User: The target is a PIG-L family deacetylase from Chloroflexota, possibly one domain of the full protein, and the binder is a nanobody.

Target sequence: MAESALGKPDWSNVQRALVIMAHPDDPDFTCAGTVIQMARQGIEVTYMILTNGDKGNHNPEITRNQLIAMRKIEQRNAAQLCGVKQVLFMGEEDGFLRPTRSIRKRVTREIRRIRPELIICPHPDRYLVGEGYINHPDHRNAGLVALEAIFPAADNPMFYPDMADEGYLPHKISQLYVVGHEQPNVEIDITDDINQKIQAILCHTSQIANPEEAPQRWRERWGETQPDGSVRYFERFRVMRFDR

Starting nanobody: QVQLVESGGGSVQAGGSLRLSCAASGSTSSIYTMGWFRQAPGKEREGVAALFTFVDLTYYADSVKGRFTVSLDNAKNTVYLQMNSLKPEDTALYYCAAAKLVVIDLERPKQFDYWGQGTQVTVSA

Predicted starting complex, target first:
Amino acid sequence: MAESALGKPDWSNVQRALVIMAHPDDPDFTCAGTVIQMARQGIEVTYMILTNGDKGNHNPEITRNQLIAMRKIEQRNAAQLCGVKQVLFMGEEDGFLRPTRSIRKRVTREIRRIRPELIICPHPDRYLVGEGYINHPDHRNAGLVALEAIFPAADNPMFYPDMADEGYLPHKISQLYVVGHEQPNVEIDITDDINQKIQAILCHTSQIANPEEAPQRWRERWGETQPDGSVRYFERFRVMRFDR
Amino acid sequence: QVQLVESGGGSVQAGGSLRLSCAASGSTSSIYTMGWFRQAPGKEREGVAALFTFVDLTYYADSVKGRFTVSLDNAKNTVYLQMNSLKPEDTALYYCAAAKLVVIDLERPKQFDYWGQGTQVTVSA
């Protein structure tokens, strides 16, 4: 009998994936190992970053607009290391992301344009993490924006009918991957990809204070000692599958 | 794929000035940070000054602030280091460096991908 309660990914019908996240660096910390594997299998992965990351910790000699420019480059560099096709920046203000009708329309348009079978997004309904951490409001709002754009907006021709005139026809995704969920049901072993994930994270130079020391701490925090004494690394998701 | 060629080094009396140039050629469209490092005999290579190719922001080692100015001619892919009020302590082999990353700290030479051969600056007392 399998002792694992977690399933394996099924990408057999996935040609295009879209990763929707709140801030620059979020995809790299949460799902870079998974994205590396998807890209290696020929899946076209797009990142969509909803906010500018303009509240990120930074050198006081760096202006807000300079930080925004830096963080876009950092995210593109990290994405290139992971084999990501494209990075979209939606331009919302860090710390103030809200699930407005305006951002929902823009995300819906991109979902219809890209036609992904699989979307990865943050948990829309997690406010507190353990006993010591309040989840960033942009993370849960990014999840809510993603879900509302996926259903009913992207799937239903009555949402934004002007988009049909622009060639953006309704689209239904087949799989949803939620990061940071308390009840994951899919586990991806990223042990062979952990070095590349760490290199992607290190591209975020404005955000990583101790780049020579941090990789060791990340390995210690994330590594899971197996019964045979080896150390393995995993990314875990709550996965929804939508039949057609 | 990126080649860096420094020029402008030489000898000068204390209090004098020199201007170093570094011409970048090759696959320069992915270069986001350019800067200058120096190495005196028996010492470790240290960062002097750097800038970004995509925003108007420069940064300097404390030992050269107010005396040195780094600048970029983006059309020529050439970075300059104007060195004023030179001191004997500025004597070193000066290297141009370039990075594909956004490098925000002069203490991180390992983040620079491309290096020139160096040009000698000698400052007499």
């Amino acid at each position: 009998m399998a002792e694992s309660a977690l399933g394996k990914p099924d990408w057999s019908n996935v040609q295009r994936a879209l990763v929707i996240m709140a801030h620059p660096d979020d995809p790299d910390f949460t799902c870079a190992g998974t994205v590396i594997q998807m890209a290696r299998q020929g899946i076209e992965v797009t990142y969509m970053i909803l906010t500018n990351g303009d509240k990120g910790n930074h050198n006081p000699e760096i202006t807000r607009n300079q930080l925004i420019a830096m963080r876009k480059i950092e995210q593109r560099n990290a994405a290139q290391l992971c084999g990501v096709k494209q990075v979209l920046f939606m331009g919302e203000e860090d710390g103030f992301l809200r699930p407005t009708r305006s951002i929902r329309k823009r995300v819906t348009r991109e979902i219809r344009r890209i036609r992904p079978e699989l979307i990865i997004c943050p948990h829309p309904d997690r406010y507190l993490v353990g006993e010591g951490y309040i989840n960033h409001p942009d993370h849960r709002n990014a999840g809510l924006v993603a879900l509302e754009a996926i259903f009913p907006a992207a799937d239903n021709p009555m949402f934004y009918p002007d988009m049909a005139d622009e060639g953006y026809l309704p689209h239904k995704i087949s799989q949803l991957y939620v990061v940071g969920h308390e009840q994951p049901n899919v586990e991806i072993d990223i042990t062979d990809d952990i070095n590349q994930k760490i290199q992607a994270i290190l591209c975020h130079t404005s955000q990583i204070a101790n780049p020579e020391e941090a990789p060791q701490r990340w390995r210690e925090r994330w590594g899971e000692t197996q019964p045979d004494g080896s150390v393995r690394y995993f990314e875990r998701f709550r996965v929804m599958r939508f039949d057609r | 794929q990126v080649q860096l060629v420094e020029s402008g080094g030489g000898s000068v009396q204390a209090g004098g000035s020199l201007r170093l140039s570094c011409a970048a050629s090759g696959s320069t469209s992915s270069i986001y940070t350019m800067g200058w490092f120096r190495q005196a005999p028996g010492k470790e290579r240290e960062g002097v000054a750097a800038l970004f190719t995509f925003v108007d922001l420069t940064y300097y080692a404390d030992s050269v602030k107010g005396r040195f100015t780094v600048s970029l001619d983006n059309a020529k892919n050439t970075v300059y280091l104007q060195m004023n009020s030179l001191k004997p302590e500025d004597t070193a082999l000066y290297y141009c460096a370039a990075a594909k990353l956004v490098v925000i700290d002069l203490e991180r030479p390992k983040q620079f991908d491309y290096w020139g051969q160096g040009t000698q600056v000698t400052v007499s007392a």

Where is the site?

Model: The nanobody's CDR2 and CDR3 loops, with Y32 from CDR1, meet a helical target surface made of Q66, A69, M70, I73, E74 and N77. CDR3 also reaches the target's helical C203, T205 and S206 and the loop at A209 to E212. Both chains are numbered sequentially, without an antibody scheme. Every structure and outcome here is a computed prediction, with no binding measurements behind it.

User: In CDR3, I104 rests against target S206. Is I104->Q predicted to strengthen or weaken binding?

Model: Predicted to weaken it, so the starting design remains the current lead. The glutamine lies against target M70 instead of S206, possibly giving up nonpolar contact without a hydrogen bond in return.

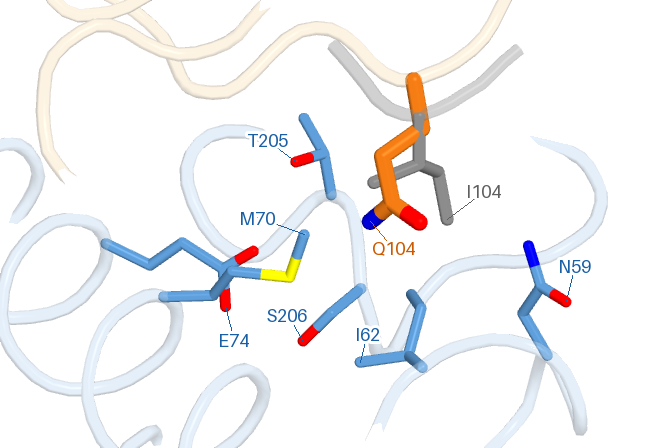
I104->Q near target M70 and S206, with the old side chain gray, the new one orange and target residues blue. The close-ups each come from a single predicted structure, whose polar contacts are dashed; a bond that most other predictions lack is treated as absent in the text.

User: K110 in CDR3 only grazes target E212. Is K110->Y a gain or a loss?

Model: Seemingly neither; predicted binding is about level, and the mutation is not kept. The ring settles against E212, which may just offset losing a positive charge near that acid.

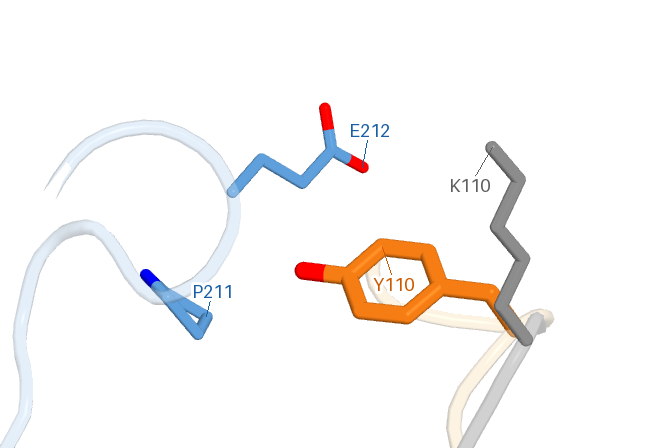
K110->Y beside target P211 and E212.

User: F52 in CDR2 leans on target M70. Claim: the F52->N mutant binds better than the current lead. Agree or disagree?

Model: Disagree; it is predicted to bind far worse, and the model cannot place it reliably. A small polar amide probably cannot cover methionine's nonpolar side chain as an aromatic ring does.

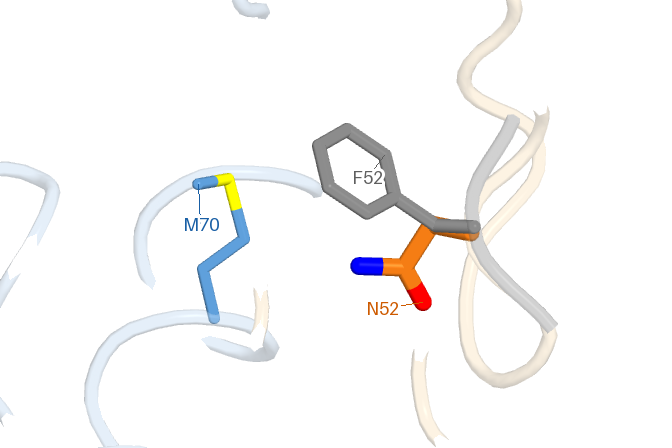
F52->N with target M70.

User: L57 in CDR2 touches target Q66, and I104 touches S206. V102 in CDR3 sits against target M70, I73 and E74, with its backbone hydrogen-bonded to T205. Does L57->F + V102->T + I104->Q strengthen or weaken predicted binding?

Model: It is predicted to strengthen it, and this mutant becomes the current lead. F57 reaches target E61 and I62, and Q104 meets M70. T102 keeps the backbone bond and the contacts with M70 and I73, adding hydrogen bonds to E74 and T205. Threonine is shaped like valine but carries a hydroxyl, which plausibly suits this partly polar spot. No single mutation can take the credit, though, and I104->Q alone was unfavorable.

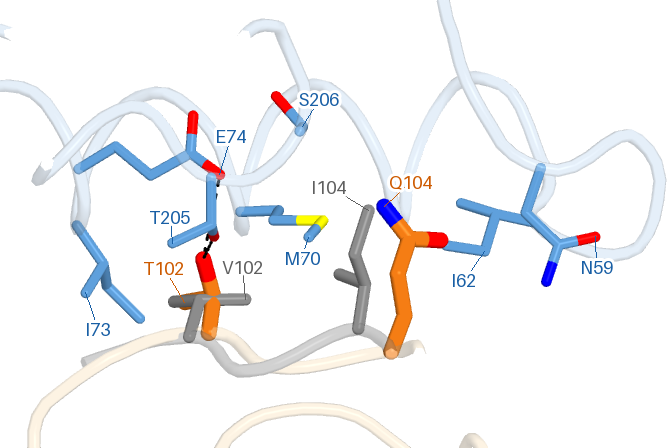
V102->T and I104->Q among target M70, I73, E74, T205 and S206.

User: In this lead, K110 has no lasting contact with the target. Is K110->Y a gain or a loss here?

Model: A predicted gain, and it is carried forward. Y110 lies against target E212 and hydrogen-bonds to it, while the binder's R108 gains contact and a salt bridge with the same glutamate. This mutation was neutral earlier, so its value seems to depend on how the rest of the binder positions the loop.

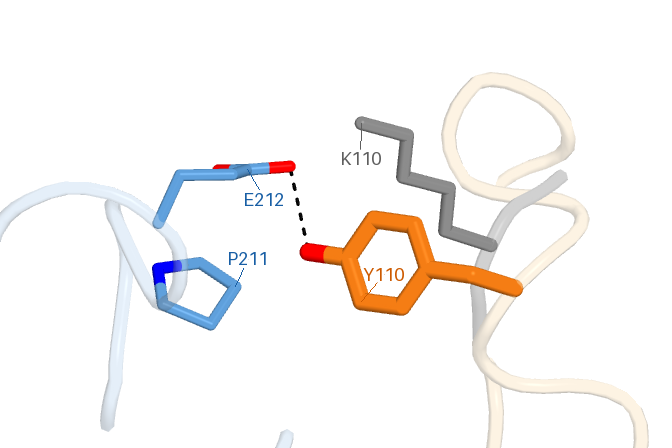
K110->Y next to target P211 and E212.

User: L101 in CDR3 nestles against target C203 and T205. Claim: L101->V improves on the current lead. Agree or disagree?

Model: Disagree; predicted binding is far worse. Valine only brushes target N77, and the binder also loses packing between T102 and target E74 and between R108 and target E212. Valine is probably too short to reach leucine's partners.

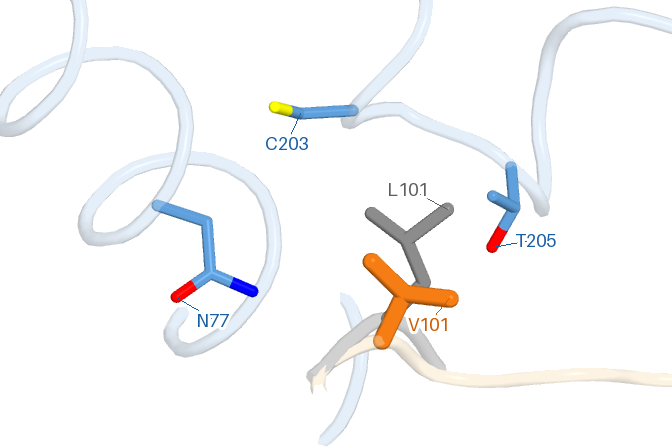
L101->V with target N77, C203 and T205.

User: T102 touches target M70, I73 and E74 and hydrogen-bonds to E74 and T205. Is T102->F expected to strengthen or weaken binding?

Model: To weaken it greatly, in the prediction. Phenylalanine keeps those neighbors and the backbone bond but loses the side-chain hydrogen bonds. The binder's V55 gains target M70, while its F54 loses A69, M70 and I73, suggesting that the bulky ring crowds F54 off the helix.

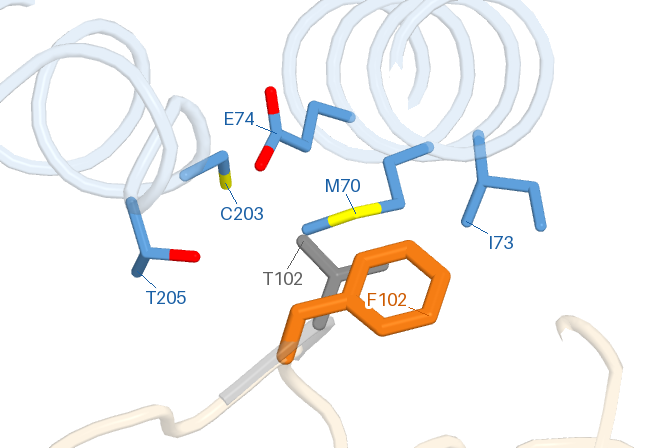
T102->F amid target M70, I73, E74 and T205.

User: F57 touches target E61, I62 and Q66. R108 contacts P211, bonds to the A209 backbone and forms a salt bridge with E212, which Y110 also holds. Is F57->L + R108->H + Y110->R a gain or a loss?

Model: A large predicted loss. L57 keeps only target I62, H108 keeps only P211, and R110 scarcely reaches E212. Losing the grip on E212 is a plausible cause, but the mutations' separate effects are unknown.

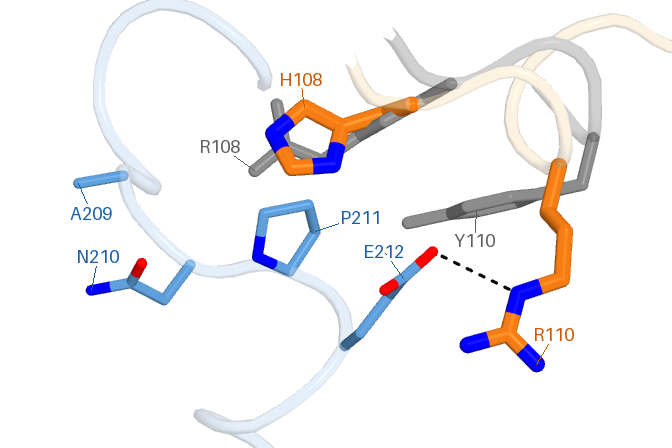
R108->H and Y110->R along the target loop from A209 to E212.

User: Back to L101, against target C203 and T205. Claim: L101->M makes a better binder. Agree or disagree?

Model: Disagree; it is predicted to be about equal, so leucine stays. Methionine lightly touches target N77, L202, C203 and T205. Its flexible nonpolar chain may supply the reach that valine lacks, though with a looser fit than leucine.

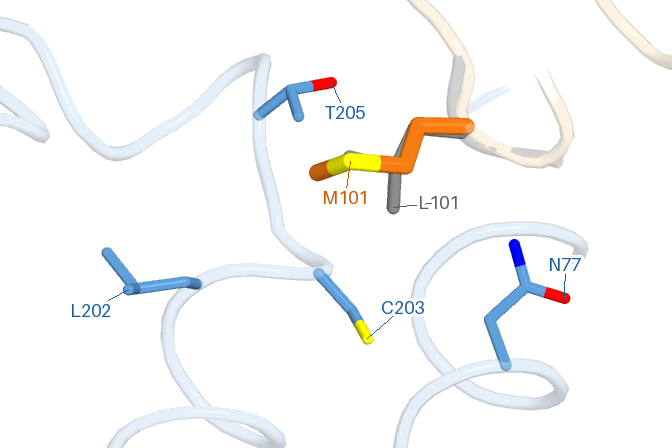
L101->M near target N77, L202, C203 and T205.

User: F52 still leans on target M70. Does F52->Y strengthen or weaken predicted binding?

Model: It is predicted to strengthen it, giving a new current lead. The ring stays on M70. The binder's Q104 moves from target I62 and M70 to T205 and S206, hydrogen-bonding to T205, while F57 lets go of target Q66. The new hydroxyl shows no bond to the target, so the benefit may come indirectly from this rearrangement.

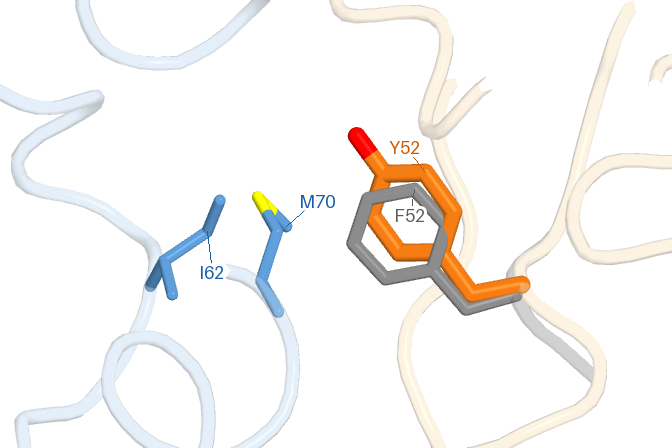
F52->Y beside target I62 and M70.

User: Q104 now touches target T205 and S206 and hydrogen-bonds to T205. Is Q104->A a gain or a loss?

Model: A large loss, by the prediction. Alanine keeps no stable target contact, and the nanobody shifts. Its L101 loses target C203, and T102 loses its backbone bond to target T205. Position 104 seems to need enough side chain to brace CDR3 against this helix.

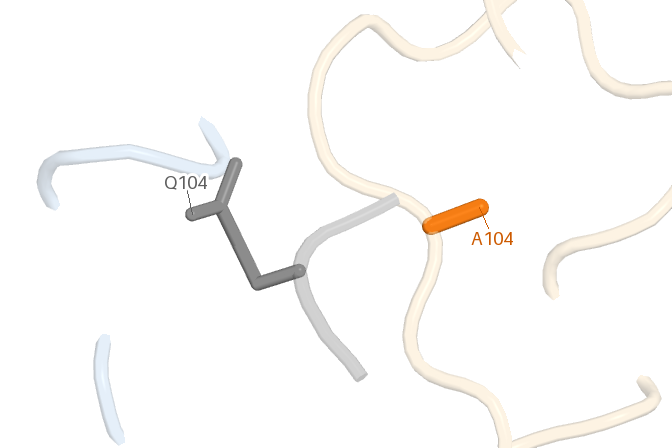
Q104->A, with the old binder laid onto the new pose and no target residue close enough to draw.

User: L101 remains against target C203 and T205. Claim: L101->Y beats the current lead. Agree or disagree?

Model: Disagree; it is predicted to do far worse, with no trustworthy binding arrangement. A rigid ring with a polar tip may not fit a space that accepts leucine or methionine.

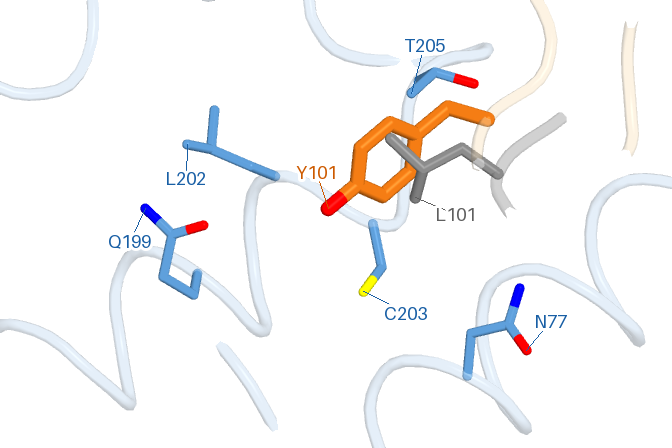
L101->Y with target N77, L202, C203 and T205.

User: F54 in CDR2 covers target A69, M70 and I73. Is F54->Y predicted to strengthen or weaken binding?

Model: Predicted to weaken it sharply, leaving the binder's placement uncertain. All three partners are nonpolar, so the hydroxyl may clash or be buried without a bonding partner. The substitution that helps at 52 does not transfer to 54.

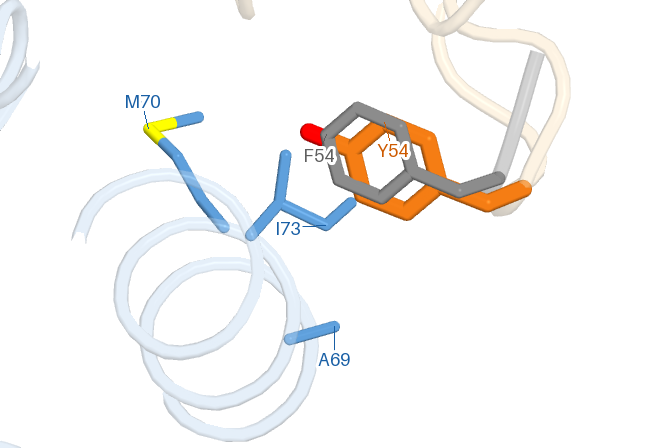
F54->Y against target A69, M70 and I73.

User: F57 touches target E61 and I62, L101 touches C203 and T205, and T102 bonds to E74 and T205. Is F57->Y + L101->F + T102->D a gain or a loss?

Model: A heavy predicted loss, with no reliable complex to inspect. Aspartate could repel target E74, and a ring at 101 could fit poorly, as tyrosine seems to. This mutant cannot separate those possibilities or judge Y57.

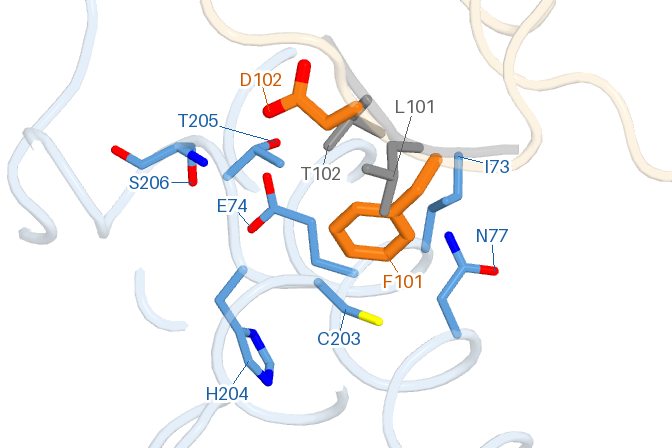
T102->D and L101->F near target E74, C203 and T205, with the mutant laid onto the earlier design's pose.

User: F57 rests on target E61 and I62, T102 bonds to E74 and T205, and Q104 bonds to T205. Claim: F57->L + T102->V + Q104->I, restoring the starting residues there, binds better. Agree or disagree?

Model: Disagree; it is predicted to bind worse. L57 returns to target Q66. V102 and I104 keep the same neighbors but lose the side-chain hydrogen bonds, and the binder's Y52 loses target M70. The lead's trio appears useful as a set, perhaps partly through those bonds.

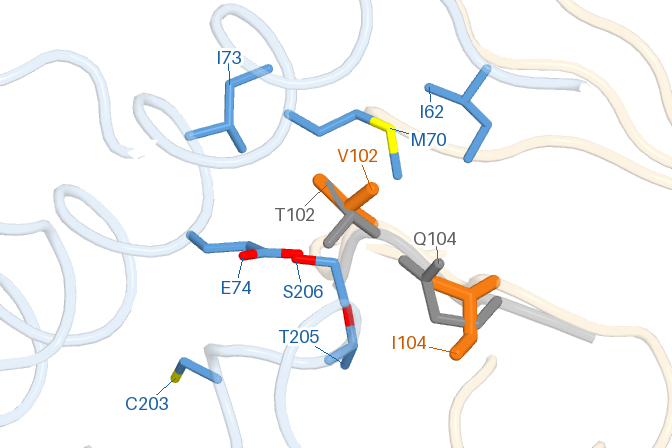
T102->V and Q104->I among target M70, E74, T205 and S206.

User: In CDR3, K100's backbone bonds to target N77, T102 bonds to E74 and T205, and Y110 bonds to E212. Does K100->Y + T102->S + Y110->K strengthen or weaken predicted binding?

Model: It is predicted to weaken it greatly, and the model finds no convincing placement. Serine lacks threonine's nonpolar methyl group, and lysine undoes an earlier gain. Either could matter, as could the ring at 100.

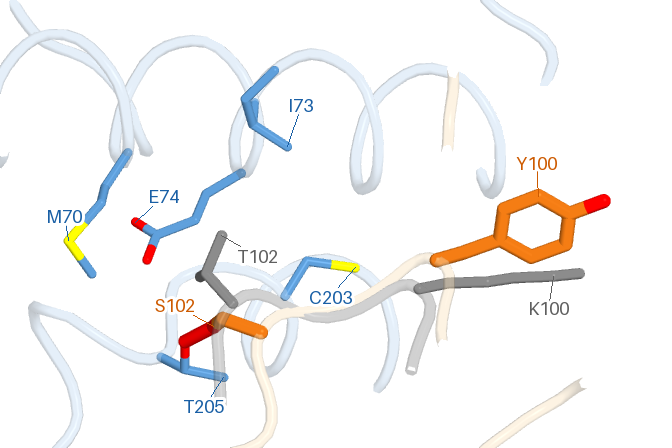
T102->S and K100->Y near target M70, I73, E74 and T205.

User: Which design is best overall?

Model: The one carrying F52->Y + L57->F + V102->T + I104->Q + K110->Y. It is predicted to bind far better than the start, with a confidently modelled interface.

Final sequence: QVQLVESGGGSVQAGGSLRLSCAASGSTSSIYTMGWFRQAPGKEREGVAALYTFVDFTYYADSVKGRFTVSLDNAKNTVYLQMNSLKPEDTALYYCAAAKLTVQDLERPYQFDYWGQGTQVTVSA

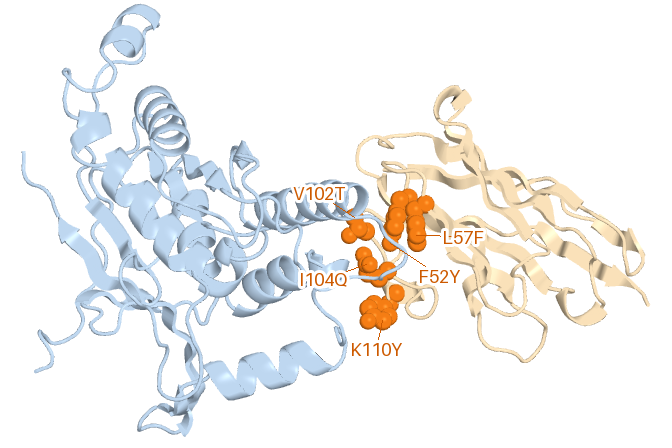
The whole final complex, with the target pale blue, the binder pale orange and side chains that differ from the start as orange spheres.

User: What does this target want from a binder?

Model: The predictions favor aromatic cover for the target's nonpolar patch at A69, M70 and I73, with phenylalanine at binder position 54 and tyrosine at 52, alongside Y32. In CDR3 they favor leucine or methionine at 101, near target C203 and T205. They also favor a combination of a compact threonine at 102 bonding to target E74 and T205, a glutamine at 104 bonding to T205, and a phenylalanine at 57 against E61 and I62. With those in place, tyrosine at 110 joins R108 in holding target E212.

They disfavor asparagine at 52, tyrosine at 54, valine or tyrosine at 101, a bulky ring at 102 and trimming 104 to alanine. Preferences at 104 and 110 depend on the surrounding residues, so those positions are best judged in combination.